# A Nanobody Against an MmcQ/YjbR Family Protein, Substitution by Substitution

The target is an MmcQ/YjbR family DNA-binding protein from Rikenellaceae.

Target sequence: MDILDLREYVLSLPRAEETTPFDDATIVYKIAGKWFMVVDVEDLSHIVIHHPVERGIALRDEWREIVPAWHFNKRYWSSVRLDGDLPEAVVRELIRESYIFTIRHNVTPKARREELLRGAEIVAN

Starting nanobody, numbered sequentially along the chain: QVQLVESGGGLVQVGGSLRLSCVVSGSVEAFPGMGWYRQAPGKRREMVADIYLRGRKKYAGSVKGRFTISRDNAKKTSYLQMNNVKPEDTGVYYCRLYSEDDYWGQGTQVTVSS

This is the structural model for those sequences.
């Protein structure tokens, strides 16, 4: 799975920002200042994504490529291996889910959250 | 209310050793990196050592080969092992946590005496 294609996808998400907040090897993707995906450029075989607790449990049960994220709150963050049998379409959907969950869970105030969800053509329910 | 608490500072003789610890408490969503900085009297605060994802480490040239940074993820703790200390190592040592927000400890004094 090509990490550059995933990067292009991540940056296609409305208002997603790519940053290097503390060194040049750790890339953090943000929405409204909140982290939703992390990549270590010295190990491009995996990405770290954000999710609800129960979604993370289900993902880890279903896919051996998905494990609790090292150095993150393991309830809400998982590492996703890109060099296994995980379909790219699944990885792209997990990235989109991470972006949406981060907006819904972490972005304040409510008006900003709703604005971002409308820009992403996703209606909050 | 994330707090970083340093410990292990004090007086140490030239050529001696000292181990600093930094414990992170409170709710932190992500902590992919931890670091140690120091500030000597009359100087700017400078990086001493950083540890990042997968154990990647960086050191200031002045301490490379003498200091070792490590971390215990289960305890949310970073350590700075200071060996063969020199007078220029004297200063206040600050723990740093690299996260969505940037967190600092209040510092611990290290004094190297002849």
């Amino acid at each position: 799975m090509d990490i550059l294609d995933l990067r292009e996808y991540v940056l296609s998400l409305p208002r997603a920002e790519e940053t290097t907040p503390f060194d040049d090897a750790t890339i953090v993707y943000k929405i409204a200042g909140k982290w939703f995906m992390v990549v270590d450029v010295e190990d491009l075989s995996h990405i770290v994504i954000h999710h609800p607790v129960e979604r993370g449990i289900a993902l880890r049960d279903e896919w051996r490529e998905i494990v609790p994220a090292w150095h993150f709150n393991k309830r809400y963050w998982s590492s996703v291996r890109l060099d296994g049998d995980l379909p790219e379409a699944v990885v792209r959907e997990l990235i989109r889910e991470s972006y949406i969950f981060t907006i819904r869970h972490n972005v304040t105030p409510k008006a900003r959250r709703e604005e971002l969800l409308r820009g992403a053509e996703i209606v909050a329910n | 209310q994330v707090q970083l608490v340093e410990s292990g500072g004090g007086l140490v003789q030239v050529g001696g050793s000292l181990r600093l610890s930094c414990v992170v408490s409170g709710s932190v969503e992500a902590f992919p990196g931890m670091g140690w900085y120091r500030q000597a009297p009359g100087k700017r605060r400078e990086m001493v050592a950083d540890i990042y994802l997968r154990g990647r480490k960086k050191y200031a040239g002045s301490v490379k080969g003498r200091f070792t940074i490590s971390r215990d993820n289960a305890k949310k703790t970073s350590y700075l092992q200071m060996n063969n200390v020199k007078p220029e190592d004297t200063g206040v040592y600050y723990c740093r946590l690299y996260s969505e927000d940037d967190y600092w400890g209040q510092g611990t004094q290290v004094t190297v005496s002849s």

Every structure and every change in binding described here was computed by a model that scores predicted interfaces; none was measured.

## 1. Arginine 54 to aspartate

The arginine 54 to aspartate variant was a drop: it was predicted to bind the target worse than the starting design, the first running best. Position 54 lies in CDR2, one of the nanobody's three variable loops. There the binder's arginine formed a salt bridge with the target's Asp43. No reliable placement was modelled for the replacement, but aspartate probably suited this spot poorly because it brought a negative charge towards another one.

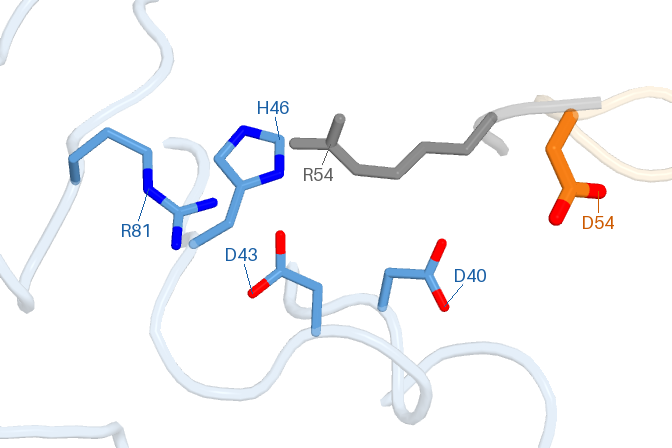
Binder arginine 54 to aspartate near target residues Asp40, Asp43 and His46, with the old side chain in gray, the new one in orange and the target in blue. Only one of the repeated predictions is pictured each time, with dashes for its possible hydrogen bonds; a bond that most other predictions lack is treated as absent in the text.

## 2. Alanine 30 to asparagine

Entry two, alanine 30 to asparagine, binder against the target: a predicted regression from the running best. Alanine 30, in CDR1, rested its small nonpolar side chain against the target's Trp35 and Phe72. Asparagine is larger and polar, which may have fitted poorly beside two aromatic residues. Its own contacts could not be modelled with confidence, and alanine stayed.

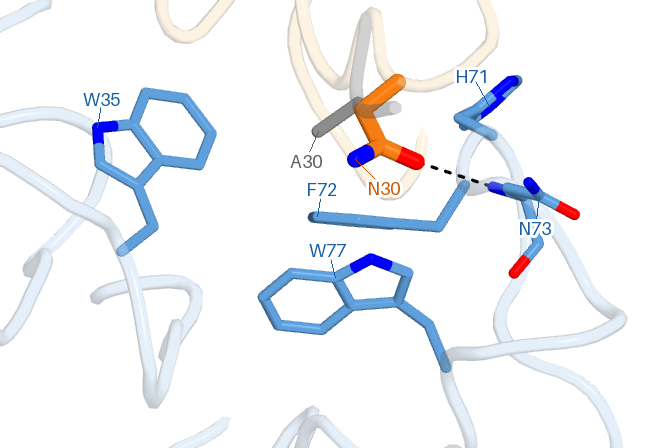
Binder alanine 30 to asparagine, beside target residues Trp35, Phe72 and Trp77.

## 3. Arginine 56 to aspartate, with glutamate 100 to tyrosine

Arginine 56 to aspartate plus glutamate 100 to tyrosine: a worse binder, by prediction. In CDR2, the binder's Arg56 made salt bridges with the target's Asp23, Asp40 and Glu42 and a hydrogen bond to Thr26. In CDR3, Glu100 touched the target's Trp35 and hydrogen-bonded to its backbone. Reversing the charge at 56 likely hurt, though the pair was never separated and neither new side chain was placed reliably.

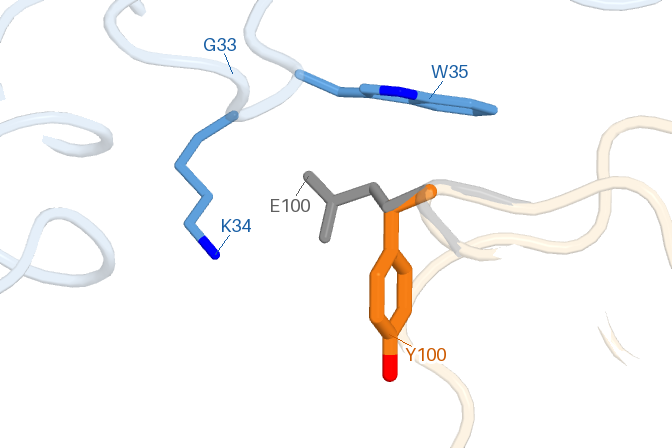
Binder glutamate 100 to tyrosine, laid onto the earlier design's pose, near target residues Lys34 and Trp35.

## 4. Phenylalanine 31 to leucine, with tyrosine 98 to arginine

The phenylalanine 31 to leucine and tyrosine 98 to arginine variant was another drop, predicted to bind worse than the running best. Phe31, in CDR1, lay against the target's His71 and paired with it backbone to backbone. Tyr98, in CDR3, sat on the target's Phe22. Both substitutions removed an aromatic ring, a plausible shared weakness, but without a dependable pose the damage cannot be assigned to either.

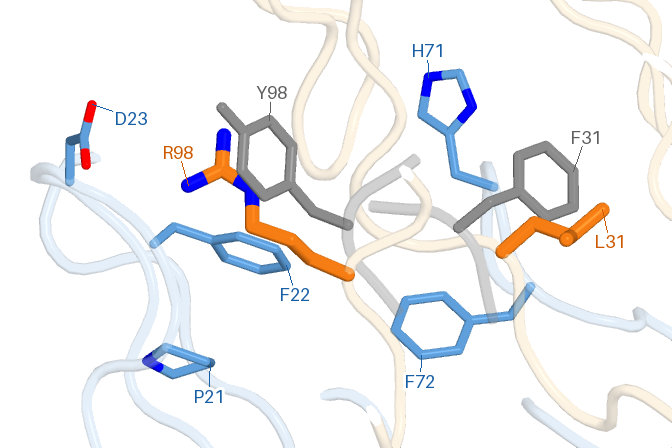
Binder tyrosine 98 to arginine and phenylalanine 31 to leucine, near target residues Phe22, His71 and Phe72.

## 5. Proline 32 to valine

Entry five, proline 32 to valine, binder against the target: a predicted improvement on the running best. Pro32, in CDR1, had touched the target's Phe22 and Trp35. Val32 kept both and also reached Thr26, Val38 and Phe72, while the binder's Asn73 lost a hydrogen bond to the target's His71. The wider contact of a nonpolar side chain with a largely nonpolar patch probably outweighed that loss. Valine was carried forward.

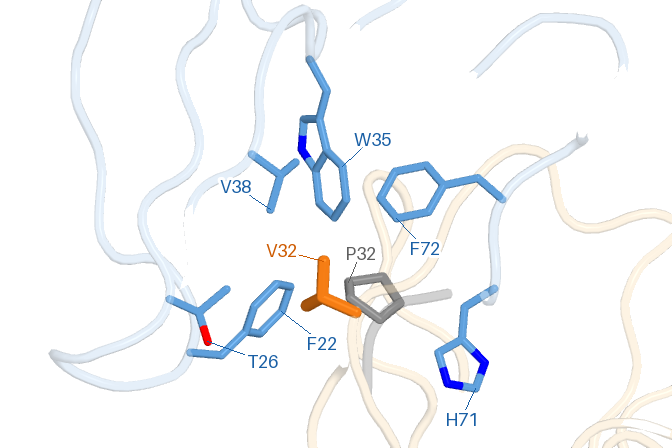
Binder proline 32 to valine, among target residues Phe22, Trp35, Val38 and Phe72.

## 6. Arginine 54 to glycine, with glutamate 100 to methionine

Arginine 54 to glycine plus glutamate 100 to methionine: a better binder, by prediction. Glycine gave up the salt bridge with the target's Asp43 and kept only a marginal contact with Asp40. Met100 lost Glu100's hydrogen bond to the backbone of the target's Trp35, but lay against both Trp35 and Trp77. A nonpolar side chain between tryptophans may explain the gain, although the two substitutions were not tested apart. Both were carried forward.

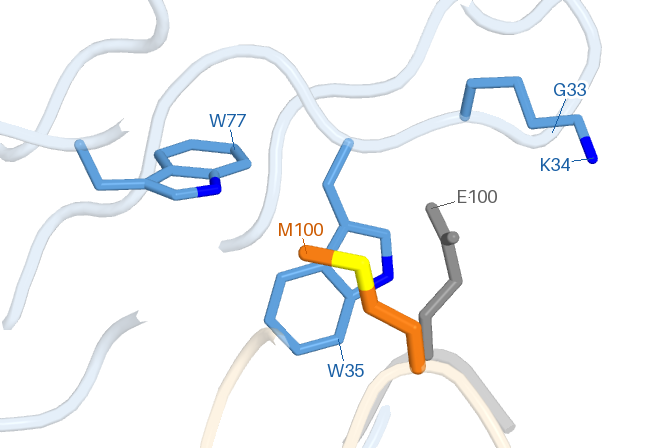
Binder glutamate 100 to methionine, near target residues Lys34, Trp35 and Trp77.

## 7. Tyrosine 52 to serine, with tyrosine 98 to phenylalanine

The tyrosine 52 to serine and tyrosine 98 to phenylalanine variant was a drop, predicted to bind far worse. In CDR2, Tyr52 had covered the target's Phe22 and Asp23; Ser52 still touched Phe22 and hydrogen-bonded to Asp23. Phe98 kept Phe22 and added the target's Pro21. Elsewhere, the binder's Glu29 lost one of its hydrogen bonds to the target's Asn73. Losing the ring at 52 may have mattered most, but the pair leaves this open.

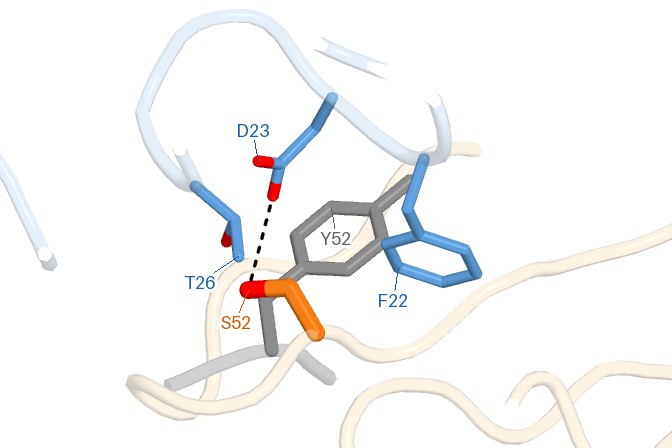
Binder tyrosine 52 to serine, near target residues Phe22 and Asp23.

## 8. Glutamate 29 to aspartate

Entry eight, glutamate 29 to aspartate, binder against the target: a large predicted regression from the running best. Glu29, in CDR1, paired with the target's Asn73 through the backbone, and made further hydrogen bonds to Asn73 and Trp77. Asp29 kept the backbone pairing and the Trp77 bond but lost the additional bond and the packing at Asn73. The charge was unchanged, so the shorter side chain is the likely culprit.

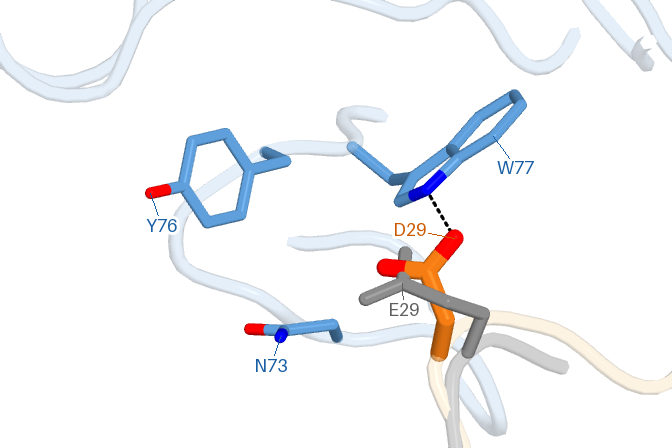
Binder glutamate 29 to aspartate, beside target residues Asn73 and Trp77.

## 9. Arginine 56 to threonine, with serine 99 to phenylalanine

Arginine 56 to threonine plus serine 99 to phenylalanine: a far worse binder, by prediction. Threonine cannot supply the positive charge with which the binder's Arg56 engaged the target's Asp23, Asp40 and Glu42, and that is the likelier cause. Ser99, in CDR3, had only grazed the target's Phe22 and Trp35. Neither replacement was placed reliably, so a contribution from the bulky Phe99 remains possible.

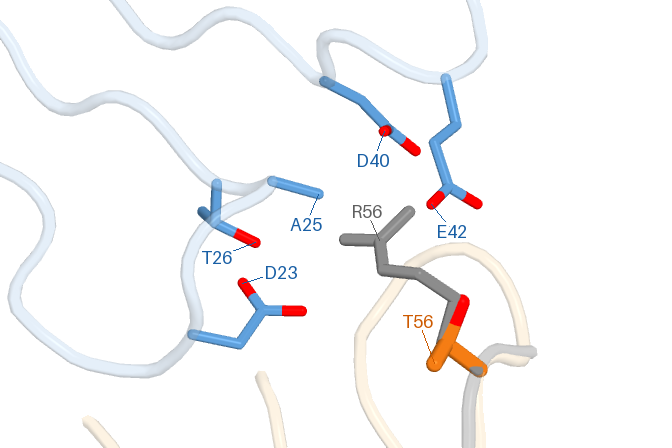
Binder arginine 56 to threonine, laid onto the earlier design's pose, near target residues Asp23, Thr26, Asp40 and Glu42.

## 10. Glutamate 29 to tryptophan, with tyrosine 98 to phenylalanine

The glutamate 29 to tryptophan and tyrosine 98 to phenylalanine variant was a drop, with binding predicted to be far worse. Tryptophan replaced a charged side chain that hydrogen-bonded to the target's Asn73 and Trp77 with a large, mostly nonpolar one, a probable mismatch. Phe98 differed from Tyr98 only by a missing hydroxyl. The new contacts were not resolved, and the two effects could not be separated.

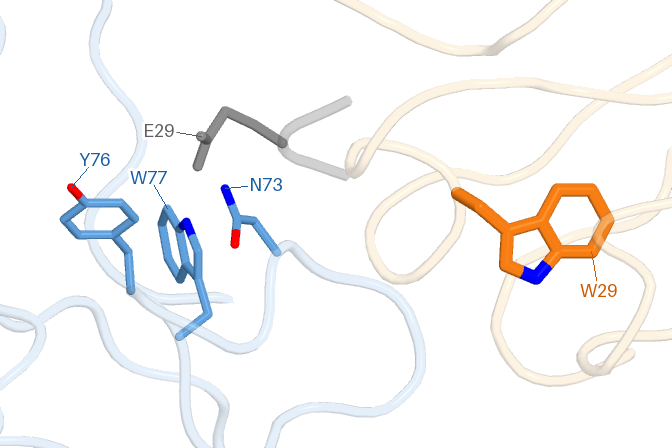
Binder glutamate 29 to tryptophan, laid onto the earlier design's pose, near target residues Asn73 and Trp77.

## 11. Glutamate 29 to tyrosine, with tyrosine 52 to leucine

Entry eleven, glutamate 29 to tyrosine plus tyrosine 52 to leucine, binder against the target: a large predicted regression from the running best. The first substitution removed the negative charge beside the target's Asn73 and Trp77; the second removed the ring over Phe22 and Asp23. Either loss could have contributed. With no dependable pose for the variant, the predictions do not say which weighed more.

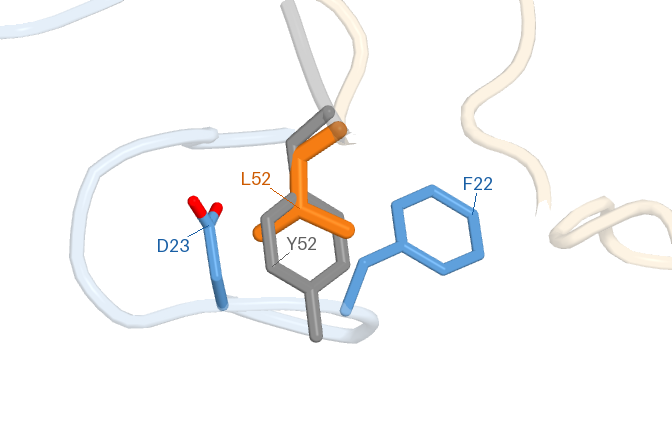
Binder tyrosine 52 to leucine, laid onto the earlier design's pose, near target residues Phe22 and Asp23.

## 12. Phenylalanine 31 to tyrosine

Phenylalanine 31 to tyrosine: a worse binder, by prediction. Tyr31 kept the backbone pairing with the target's His71, gained a further hydrogen bond to it and lay against it. The binder's Val32 also regained contact with the target's Thr26. On contacts alone this looked like a gain, so they do not explain the result. Phenylalanine remained in the running best.

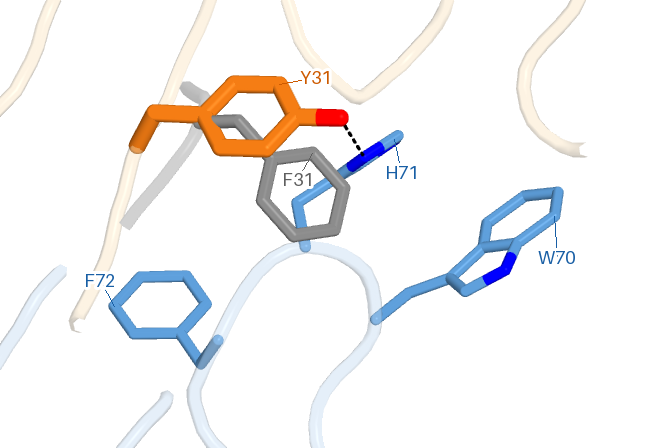
Binder phenylalanine 31 to tyrosine, beside target residues Trp70, His71 and Phe72.

## 13. Phenylalanine 31 to glutamate, with methionine 100 to phenylalanine

The phenylalanine 31 to glutamate and methionine 100 to phenylalanine variant was a drop, predicted to bind far worse. Glu31 kept the backbone pairing with the target's His71, and Phe100 still touched Trp35 and Trp77. The visible losses lay in CDR2, where the binder's Tyr52 left the target's Phe22 and Asp23, and Arg56 lost its salt bridge with Asp23. Placing a charge at 31 may have been costly, but that was not isolated.

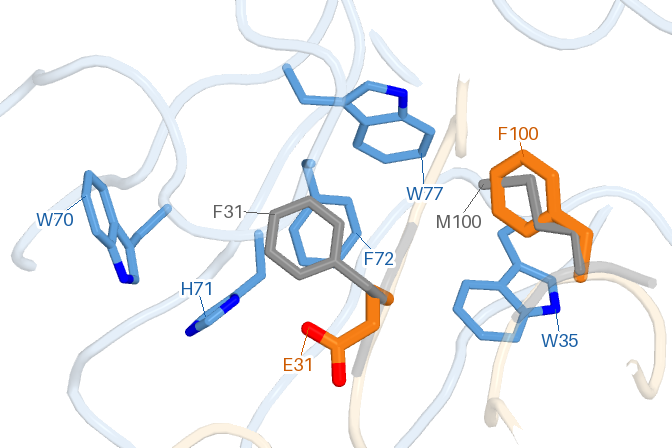
Binder methionine 100 to phenylalanine and phenylalanine 31 to glutamate, near target residues Trp35, His71 and Trp77.

## 14. Tyrosine 52 to phenylalanine, with glycine 55 to aspartate

Entry fourteen, tyrosine 52 to phenylalanine plus glycine 55 to aspartate, binder against the target: a predicted improvement on the running best. Phe52 kept the ring and its contacts with the target's Phe22 and Asp23. Asp55, also in CDR2, made no steady contact with the target. The binder's Asn73 gained a hydrogen bond to the backbone of the target's Trp70, while Glu29 lost its additional bond to Asn73. These mixed changes do not clearly explain the gain. Both substitutions were carried forward.

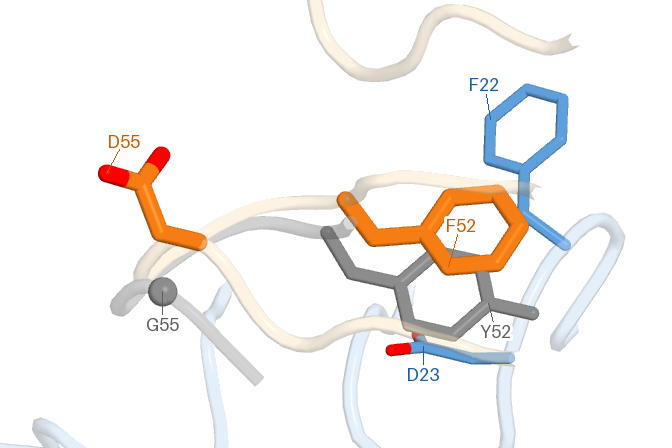
Binder tyrosine 52 to phenylalanine and glycine 55 to aspartate, near target residues Phe22 and Asp23.

## 15. Glutamate 29 to isoleucine, with phenylalanine 52 to methionine

Glutamate 29 to isoleucine plus phenylalanine 52 to methionine: a far worse binder, by prediction. Ile29 kept the backbone pairing with the target's Asn73 but exchanged a hydrogen bond to Trp77 for simple packing. Met52 kept Phe22 and lost Asp23. The binder's Phe31 and Met100 also lost contact with the target's His71 and Trp77, respectively. Losing the polar group at 29 probably contributed, alongside an unknown share from 52.

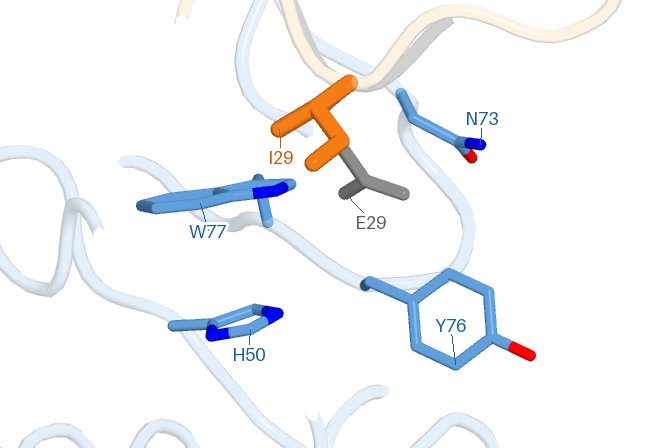
Binder glutamate 29 to isoleucine, near target residues His50, Asn73 and Trp77.

## 16. Leucine 53 to phenylalanine, with glycine 54 to asparagine

The leucine 53 to phenylalanine and glycine 54 to asparagine variant was a drop, predicted to bind worse than the running best. Leu53, in CDR2, had touched the target's Asp40 and His71; Phe53 added Thr26, Val38 and Phe72, and Asn54 hydrogen-bonded to Asp40. Meanwhile, the binder's Ala30 lost the target's Trp35, Phe31 lost its packing on His71, and Asn73 lost its bond to Trp70. The larger ring may have crowded its neighbours.

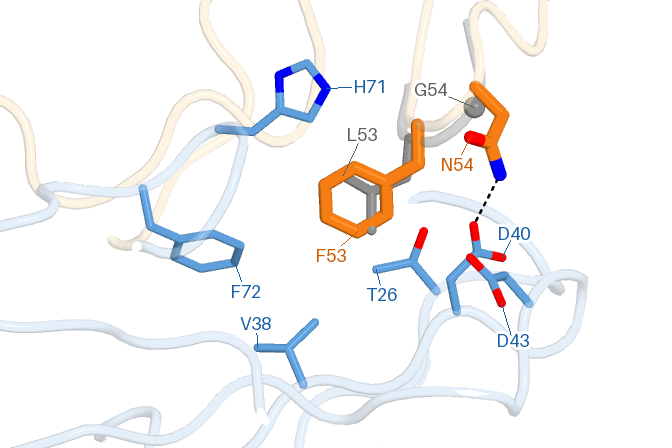
Binder leucine 53 to phenylalanine and glycine 54 to asparagine, near target residues Val38, Asp40, His71 and Phe72.

## 17. Glutamate 29 to tyrosine, with alanine 30 to serine

Entry seventeen, glutamate 29 to tyrosine plus alanine 30 to serine, binder against the target: a large predicted regression from the running best. Tyr29 packed against the target's His50 and Trp77 and kept the backbone pairing with Asn73, but lost the hydrogen bond to Trp77. Ser30 preserved alanine's contacts with Trp35 and Phe72. That points towards position 29, where a charged group gave way to a ring, without proving it.

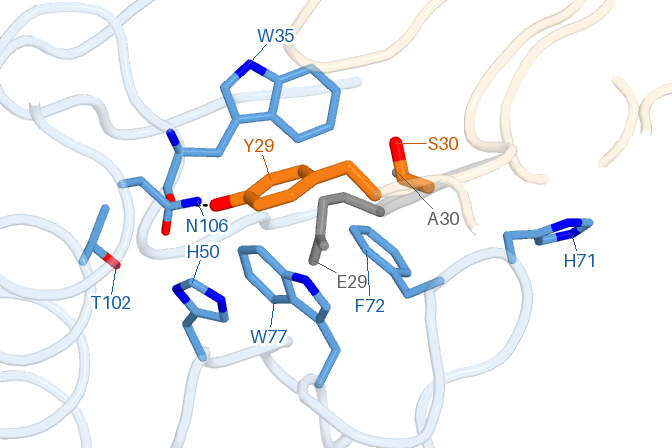
Binder glutamate 29 to tyrosine and alanine 30 to serine, near target residues Trp35, His50, Phe72 and Trp77.

## 18. Leucine 53 to phenylalanine, with serine 99 to alanine

Leucine 53 to phenylalanine plus serine 99 to alanine: a far worse binder, by prediction. Phe53 reached the target's Val38 and Phe72 but lost His71. Nearby, the binder's Val32 lost Phe72 and Arg56 lost its salt bridge with Glu42. Ala99 grazed the same target residues as Ser99. Added bulk at 53 may again have disturbed its surroundings, though the pair was not split.

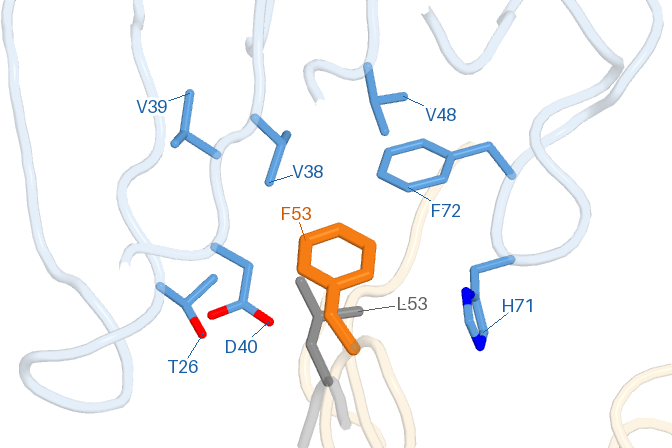
Binder leucine 53 to phenylalanine, near target residues Val38, Asp40, His71 and Phe72.

## 19. Phenylalanine 31 to threonine, with methionine 100 to aspartate

The phenylalanine 31 to threonine and methionine 100 to aspartate variant was a drop, predicted to bind far worse. Thr31 still touched the target's His71 but lost the backbone pairing. Asp100 kept Trp35 and lost Lys34 and Trp77. A small polar residue and a charged one had replaced two large nonpolar side chains, a likely disadvantage beside these aromatic residues. Their separate costs are unknown.

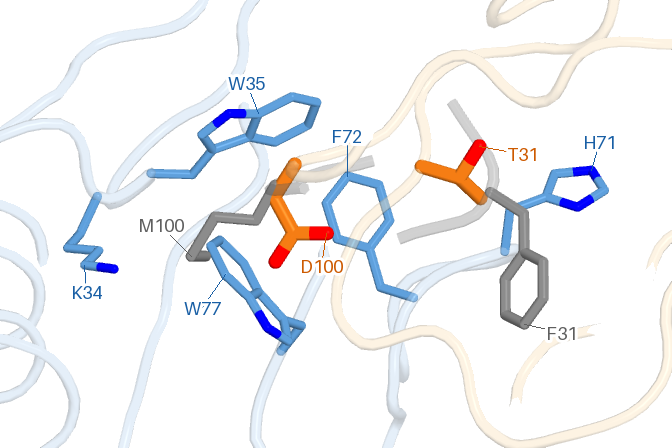
Binder phenylalanine 31 to threonine and methionine 100 to aspartate, near target residues Trp35, His71 and Trp77.

## The overall best

The best design was the one reached with phenylalanine 52 and aspartate 55. It also carried valine 32, glycine 54 and methionine 100, and was predicted to bind far better than the starting nanobody, through an interface modelled with moderate confidence.

Final sequence: QVQLVESGGGLVQVGGSLRLSCVVSGSVEAFVGMGWYRQAPGKRREMVADIFLGDRKKYAGSVKGRFTISRDNAKKTSYLQMNNVKPEDTGVYYCRLYSMDDYWGQGTQVTVSS

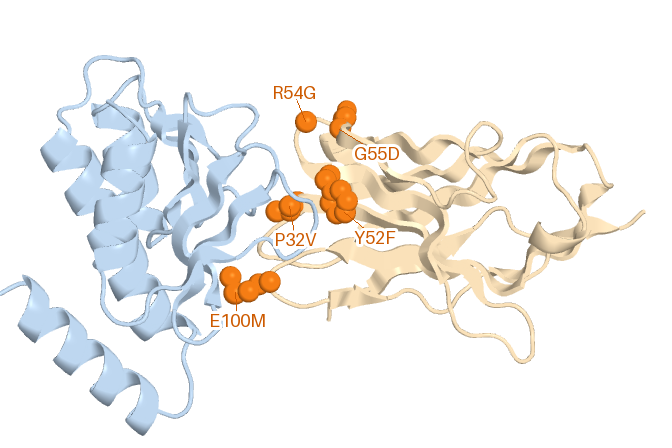
The whole final complex, with the target in pale blue, the binder in pale orange and the side chains that differ from the start as orange spheres.

## What this target wants from a binder

The predictions favor a binder that matches a mixed surface: aromatic and other nonpolar residues beside a cluster of acids.

In CDR1, they favor glutamate at 29, facing the target's Asn73 and Trp77. Even aspartate was predicted to be far worse there, and every other replacement tried fell short in company with a second substitution. Position 30 favors small alanine over asparagine; serine remains unresolved. Position 31 favors phenylalanine, since tyrosine alone was predicted to be worse. Position 32 favors valine over proline, against the target's Phe22, Trp35 and Phe72.

In CDR2, an aromatic residue at 52 looks best for covering Phe22, with phenylalanine in the final design. Arginine 56 suits the acidic Asp23, Asp40 and Glu42, and variants that removed its positive charge did poorly, though always with a partner. Leucine is the safer choice at 53, where phenylalanine failed in two different pairs. At 54, aspartate is best avoided, while glycine was accepted alongside methionine 100. The part played by aspartate 55 is unknown.

In CDR3, methionine at 100 appears to suit Trp35 and Trp77, and aspartate there is a poor bet. Tyrosine 98 is worth keeping, but its replacements were never tested alone.

Above all, the predictions warn against counting contacts: several variants gained some and were still expected to bind worse.